Client: The target is 4-aminobutyrate aminotransferase from Gammaproteobacteria.

Target sequence: MKDGLLAIAEKHPEIGDVRGLGAMIAIELFEDGDHNKPDAKLTAEIVARARDKGLILLSCGPYYNVLRILVPLTIEDAQIRQGLEIISQCFDEAKQ

Starting antibody Fv: VH: QVQLVQSGAEVKKPGSSVKVSCKASGYTFTNYVISWVRQAPGQGLEWIGGIAPKHDVVNYNAKFQGRVTITVDKSTTTAYMELSSLRSEDTAVYFCARDVFPYKDDQEDVWGQGTTVTVSS VL: DIQMTQSPSSLSASVGDRVTITCKASQSVFDYLAWYQQKPGKAPKFLIYAASRRISGVPDRFSGSGSGTDFTLTISSLQPEDFATYFCQQEFDTPSTFGQGTKLEIK

Structure prediction before any mutation:
Amino acid sequence: MKDGLLAIAEKHPEIGDVRGLGAMIAIELFEDGDHNKPDAKLTAEIVARARDKGLILLSCGPYYNVLRILVPLTIEDAQIRQGLEIISQCFDEAKQ
Amino acid sequence: QVQLVQSGAEVKKPGSSVKVSCKASGYTFTNYVISWVRQAPGQGLEWIGGIAPKHDVVNYNAKFQGRVTITVDKSTTTAYMELSSLRSEDTAVYFCARDVFPYKDDQEDVWGQGTTVTVSS
Amino acid sequence: DIQMTQSPSSLSASVGDRVTITCKASQSVFDYLAWYQQKPGKAPKFLIYAASRRISGVPDRFSGSGSGTDFTLTISSLQPEDFATYFCQQEFDTPSTFGQGTKLEIK
Repeated sequence: MKDGLLAIAEKHPEIGDVRGLGAMIAIELFEDGDHNKPDAKLTAEIVARARDKGLILLSCGPYYNVLRILVPLTIEDAQIRQGLEIISQCFDEAKQ
Repeated sequence: QVQLVQSGAEVKKPGSSVKVSCKASGYTFTNYVISWVRQAPGQGLEWIGGIAPKHDVVNYNAKFQGRVTITVDKSTTTAYMELSSLRSEDTAVYFCARDVFPYKDDQEDVWGQGTTVTVSS
Repeated sequence: DIQMTQSPSSLSASVGDRVTITCKASQSVFDYLAWYQQKPGKAPKFLIYAASRRISGVPDRFSGSGSGTDFTLTISSLQPEDFATYFCQQEFDTPSTFGQGTKLEIK
């Protein structure tokens, strides 16, 4: 999951950091990758778009610019690929 | 110099509303989240909600169930917290604070002076 | 909601002592953990953010450590002005939550 998110980040400068701690992954979002500009609006938009596609993400962090992904320990590779595809689509659509 | 100045103390009846102001100065208002925190007499701290003024993103503690509204006026660099349907347990000192920016070193601590709200019959 | 549990609830110490206060989160908050000092009748004062970074002007005797669920605030050599109540706060998940506080008293 983390490596797939890092690959998505290569296409999306708004993804500033991808952090993992056990089964939890956190993605920090910034306007154009500028770490002085946390992007709470984009974060909320990704949460809403992912929900509409059947993927539950949560926003967090003191500046509300962090996406939280909880990865089940029993997750299968196909579920990881589906989740990554949904996330990539959400970021692509938010650009429009 | 960076500061947050809050409106004065209020005495309210149960069932009414209170709107506390928090005037910011000395920094770029839209770059920082403003959070609201309260402290009942002899009690700890309780987070009410926060607002990112640049994007108008607001988050609330669900404990208040829509009784709270947090807004900003960017032209006056002022944040507001309005709490409705007041109860005696809402008696507290209400603080605004500029949230620390986690992606930067060498930051200042910035809190408002507090606004005492007393709810009594 | 993420619960923040501080230990101890209170302690007595002398000037010059090394003091340690702990804070435990009910689930991981990464390093989104802050420490505050509050004196009676005053607003809280922000000391530490991101678990270990000092706010500007906070003396070097204050240090924070930890990540995930277990965090520590250390005062390496207690000064007279350090007698106060200390709170931890997680800023990871909504609602942001505070520990119950640790009252540090002069012995």

Consultant: All structures and outcomes here are computed, and would need experiments to confirm them.

Client: Numbering each chain sequentially, with H: for heavy, L: for light and no prefix for the target, what does H:p.Phe101Leu do?

Consultant: In CDR-H3, H:Phe101 rests against Asn36, Pro38 and Tyr63. The variant outperforms the start in silico and becomes the running best. Leucine keeps Pro38 and Tyr63 but leaves Asn36, while nearby H:Tyr103 reaches His35 and trades a hydrogen bond to Asn65 for one to Arg19. Removing the bulky ring may let the loop settle more comfortably.

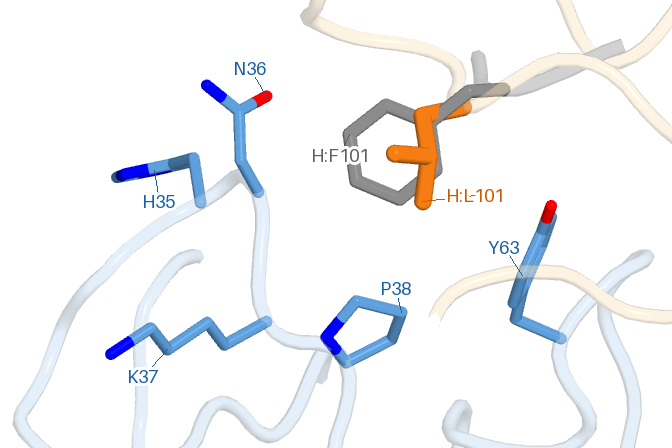
H:p.Phe101Leu, with the old side chain gray, the new one orange and target residues, including Asn36, Pro38 and Tyr63, blue. Dashes in these pictures mark polar contacts in a single prediction; a bond that most other predictions lack is treated as absent in the text.

Client: What about L:p.Asp31Tyr + L:p.Asp93Glu?

Consultant: L:Asp31 in CDR-L1 forms a salt bridge with Arg19, and L:Asp93 in CDR-L3 forms one with Arg68. Predicted affinity stays about level, so neither substitution is kept. L:Glu93 preserves its bridge, while L:Tyr31 lies against Arg19 and hydrogen-bonds to it and Glu28, possibly compensating for the lost charge pairing.

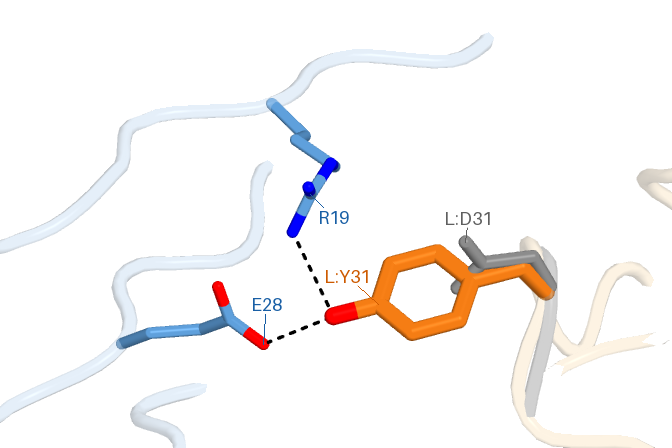
L:p.Asp31Tyr beside Arg19 and Glu28.

Client: And H:p.Leu101Asn + L:p.Phe30Val?

Consultant: H:Leu101 contacts Pro38 and Tyr63, and L:Phe30 in CDR-L1 covers Arg19, Gly20, Leu21, Met24 and Ala26. The calculation shows no clear preference, and the running best stands. H:Asn101 keeps leucine's partners and adds a hydrogen bond to the Asn36 backbone, whereas L:Val30 reaches only Arg19 and Leu21. Gains and losses may cancel, but the two effects cannot be separated.

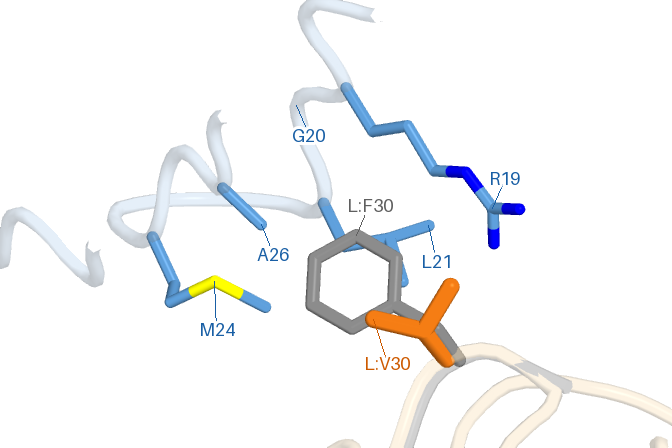
L:p.Phe30Val with Arg19, Gly20, Leu21, Met24 and Ala26.

Client: What does L:p.Asp93Glu do alone?

Consultant: The aspartate pairs with Arg68. Its replacement is expected to leave affinity much the same and is not adopted. Glutamate makes the same salt bridge, suggesting that either length of acidic side chain serves.

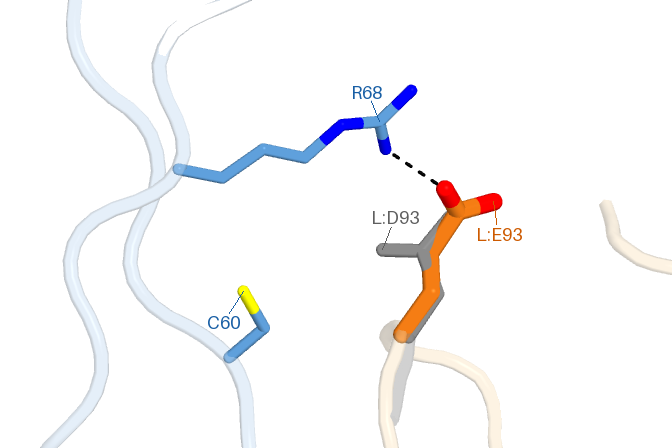
L:p.Asp93Glu near Cys60 and Arg68.

Client: How does H:p.Leu101Met fare?

Consultant: Leucine sits against Pro38 and Tyr63. The variant roughly matches the running best in silico, so leucine stays. Methionine retains only Tyr63, while H:Pro102 gains Pro62 and H:Tyr103 changes hydrogen-bond partners. The loop seems to have several comparable arrangements.

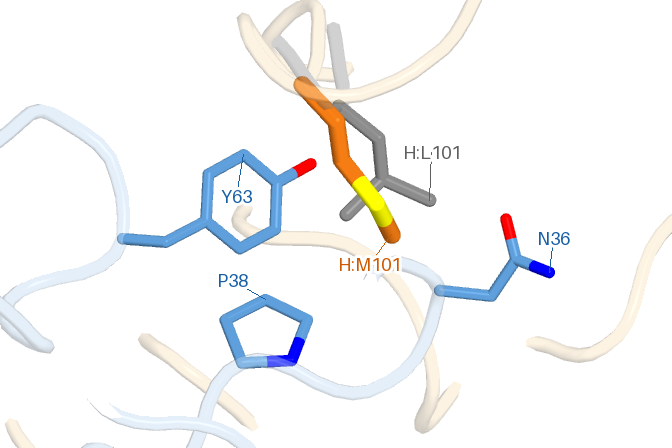
H:p.Leu101Met with Asn36, Pro38 and Tyr63.

Client: What about H:p.Asn31Ser in CDR-H1?

Consultant: H:Asn31 only grazes Tyr63. Predicted affinity hardly moves, and the substitution is set aside. Serine is similarly peripheral, which probably explains the indifference.

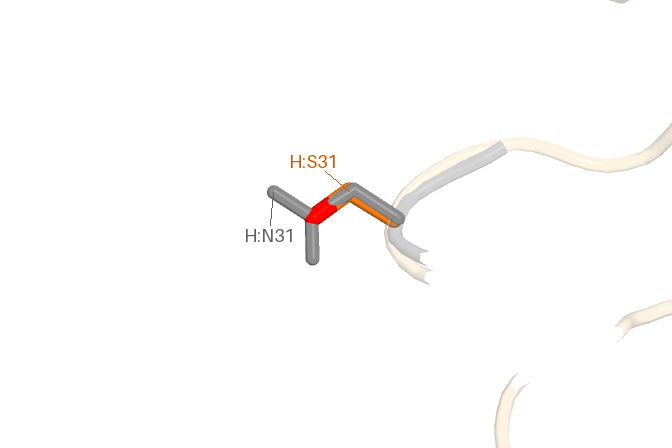
H:p.Asn31Ser, with no target residue close enough to be drawn.

Client: And L:p.Asp31Glu?

Consultant: L:Asp31 pairs with the positive charge of Arg19. The calculation rates the two acids about equally, so aspartate remains. Glutamate preserves the salt bridge, and the flexible arginine may simply accommodate its extra length.

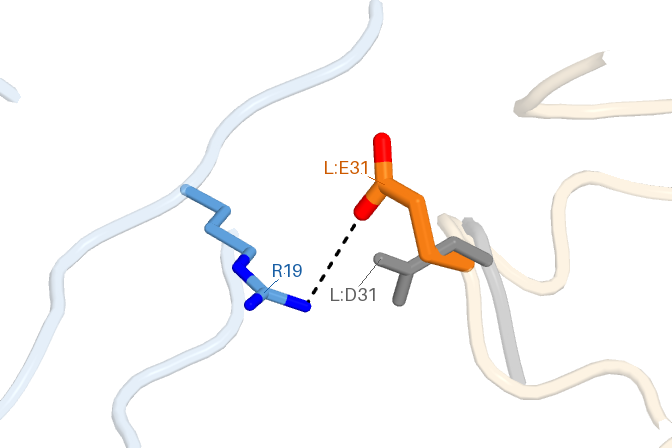
L:p.Asp31Glu beside Arg19.

Client: What happens with H:p.Val57Leu?

Consultant: In CDR-H2, H:Val57 leans on Ala40 and Tyr64. No real affinity change is predicted, and valine is retained. Leucine keeps only Ala40, and the hydrogen bonds from H:Gly50 to Tyr64 and from H:His55 to Glu31 disappear. The contacts do not explain why these losses cost so little.

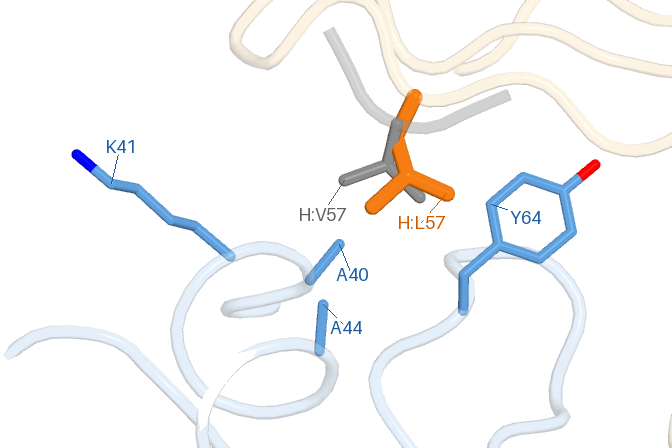
H:p.Val57Leu among Ala40, Lys41, Ala44 and Tyr64.

Client: How about H:p.His55Gln, in the same loop?

Consultant: H:His55 hydrogen-bonds to Glu31 and lies along Asp39, Ala40 and Lys41. The variant is neither favored nor disfavored by the calculation, so histidine stays. Glutamine keeps the Glu31 bond, loses Asp39 and adds a hydrogen bond to the Pro38 backbone. Either polar side chain appears able to serve Glu31.

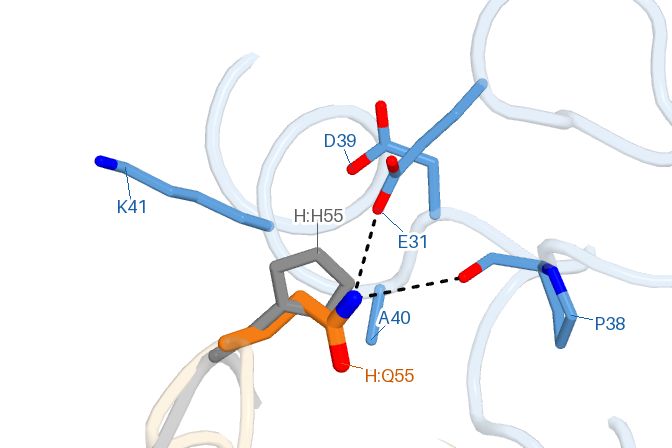
H:p.His55Gln with Glu31, Pro38, Asp39, Ala40 and Lys41.

Client: What comes of H:p.Tyr32Leu + H:p.Leu101Val?

Consultant: H:Tyr32 in CDR-H1 just brushes Tyr63, while H:Leu101 meets Pro38 and Tyr63. The pair performs about like the running best in silico and is not carried forward. H:Leu32 now sits against Tyr63, H:Val101 shifts to Asn36, and H:Asn31 gains hydrogen bonds to Glu31 and the Pro38 backbone. However, the backbones of H:Val33 and H:Asp99 lose their bonds to Tyr63, so this may be an even trade.

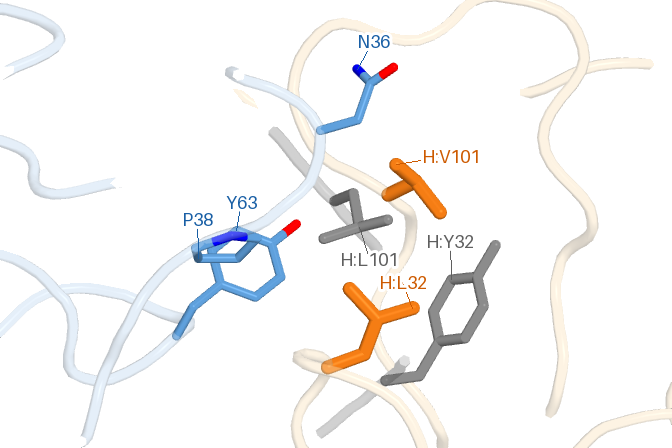
H:p.Tyr32Leu + H:p.Leu101Val with Asn36, Pro38 and Tyr63.

Client: And H:p.Asn59Arg + L:p.Glu91Asp?

Consultant: H:Asn59 in CDR-H2 touches Tyr64, and L:Glu91 in CDR-L3 touches Pro62. Expected affinity is essentially unchanged, and the running best holds. Both contacts survive, H:Arg59 adds a hydrogen bond to Ser59, and H:Ala52 meets Tyr64. The new bond may do little more than replace one to water.

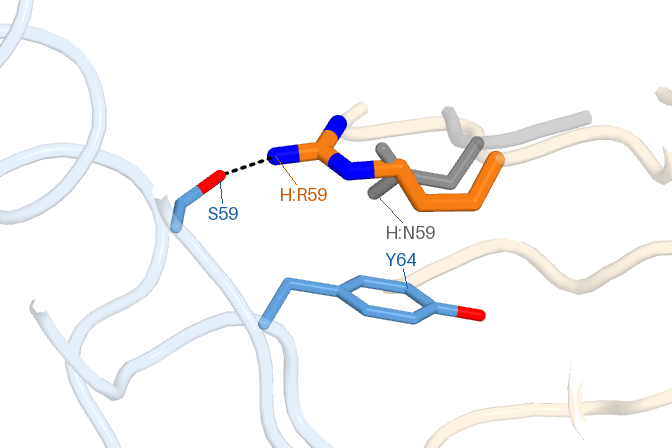
H:p.Asn59Arg beside Ser59 and Tyr64.

Client: What does H:p.Ala52Phe do?

Consultant: H:Ala52 in CDR-H2 makes only glancing contact with Tyr64. Predicted affinity rises, making this variant the running best. The phenyl ring reaches Pro38, Ala40, Tyr63 and Tyr64, and H:His55 gains a hydrogen bond to the Pro38 backbone. The ring probably buries a largely nonpolar patch that alanine is too small to cover.

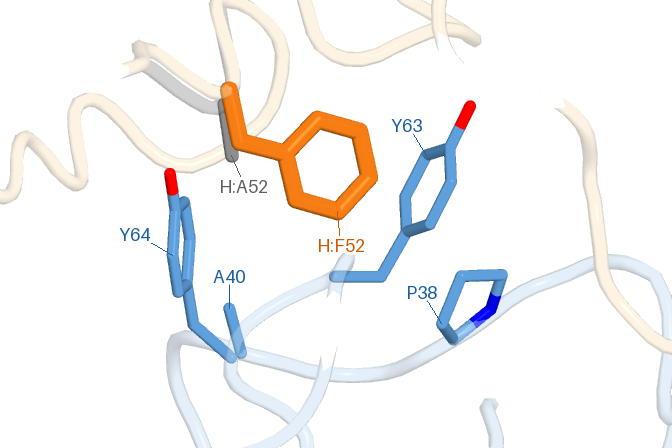
H:p.Ala52Phe with Pro38, Ala40, Tyr63 and Tyr64.

Client: How does H:p.Asp99Val + H:p.Val100Pro fare?

Consultant: In CDR-H3, H:Asp99 lies against Tyr63 and hydrogen-bonds to it through the backbone, while H:Val100 scarcely reaches it. The pair is expected to enhance affinity and joins the running best. Both positions keep their contacts. Elsewhere, H:Pro102 gains Tyr63, L:Tyr32 gains a hydrogen bond to Arg19, and H:Phe52 loses Tyr64. Valine may avoid burying a charge and proline may stiffen the loop, but neither can be credited alone.

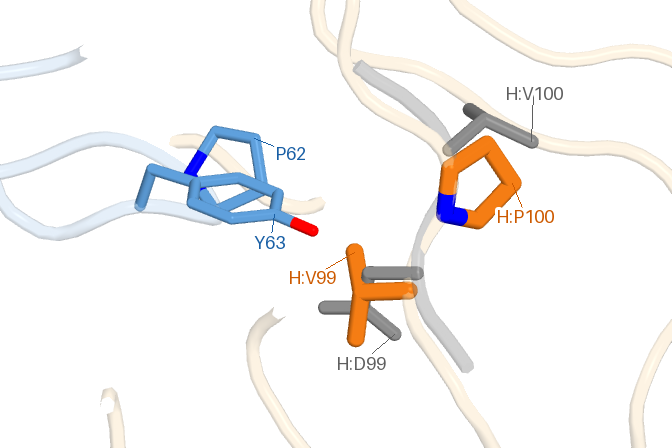
H:p.Asp99Val + H:p.Val100Pro near Pro62 and Tyr63.

Client: What about H:p.Gly50Tyr?

Consultant: The backbone of H:Gly50 in CDR-H2 hydrogen-bonds to Tyr64. The calculation finds little difference, so glycine is kept. Tyrosine rests against Pro62 and Tyr64 but gives up that bond, and H:Lys104 loses its backbone bond to Asn36. Added packing may merely offset lost polar contacts.

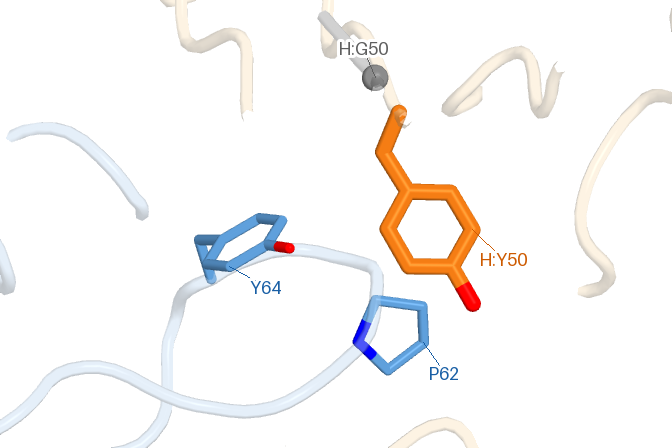
H:p.Gly50Tyr beside Pro62 and Tyr64.

Client: And L:p.Ser28Ala?

Consultant: L:Ser28 in CDR-L1 makes marginal contact with Met24. Predicted affinity holds steady, and serine remains. Alanine touches Leu21, probably too small a contact to matter at this edge of the site.

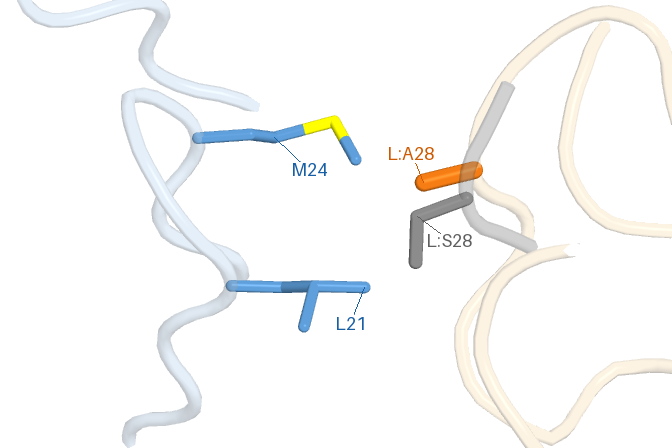
L:p.Ser28Ala near Leu21 and Met24.

Client: Which design ranks highest overall?

Consultant: The one carrying H:p.Ala52Phe + H:p.Asp99Val + H:p.Val100Pro + H:p.Phe101Leu. It outperforms the start in silico by a wide margin, though its modelled interface is only moderately confident.

Its sequence: VH: QVQLVQSGAEVKKPGSSVKVSCKASGYTFTNYVISWVRQAPGQGLEWIGGIFPKHDVVNYNAKFQGRVTITVDKSTTTAYMELSSLRSEDTAVYFCARVPLPYKDDQEDVWGQGTTVTVSS VL: DIQMTQSPSSLSASVGDRVTITCKASQSVFDYLAWYQQKPGKAPKFLIYAASRRISGVPDRFSGSGSGTDFTLTISSLQPEDFATYFCQQEFDTPSTFGQGTKLEIK

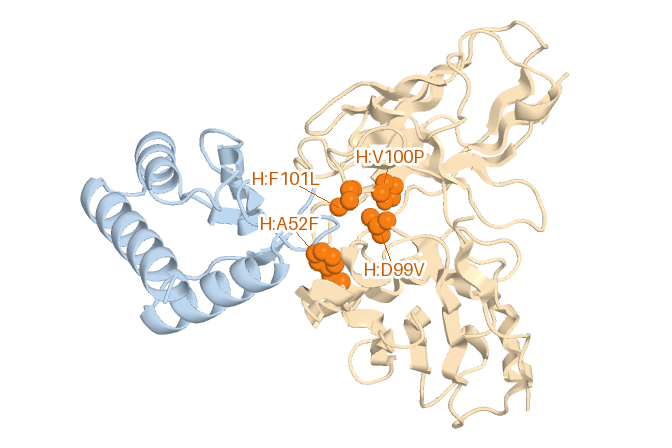
The final complex, with the target pale blue, the binder pale orange and side chains that differ from the start as orange spheres.

Client: What does this target want from a binder?

Consultant: The predictions favor well-fitted nonpolar side chains around Pro38, Ala40 and Tyr63. That means phenylalanine over alanine at H:52, leucine over phenylalanine at H:101, where methionine does about as well as leucine, and H:Val99 together with H:Pro100. Backbone hydrogen bonds from H:Val33 and H:Val99 hold Tyr63, and one from H:Gly50 holds Tyr64.

Around that center, the models pair acids at L:31 and L:93 with Arg19 and Arg68. Either acid serves, and tyrosine also appears tolerated at L:31. Glu31 takes a hydrogen bond from histidine or glutamine at H:55. H:Lys54 pairs with Glu31 too, H:Tyr103 and L:Tyr32 bond to Glu28, and L:Phe92 covers Met24, Cys60 and Arg68, though no variant tests these four binder residues.

The calculations argue against leaving H:52 as small as alanine, keeping phenylalanine at H:101, or retaining the original H:Asp99 and H:Val100 pair. They show no clear reward for longer acids, small changes at the rim, or extra bulk at H:50 and H:57.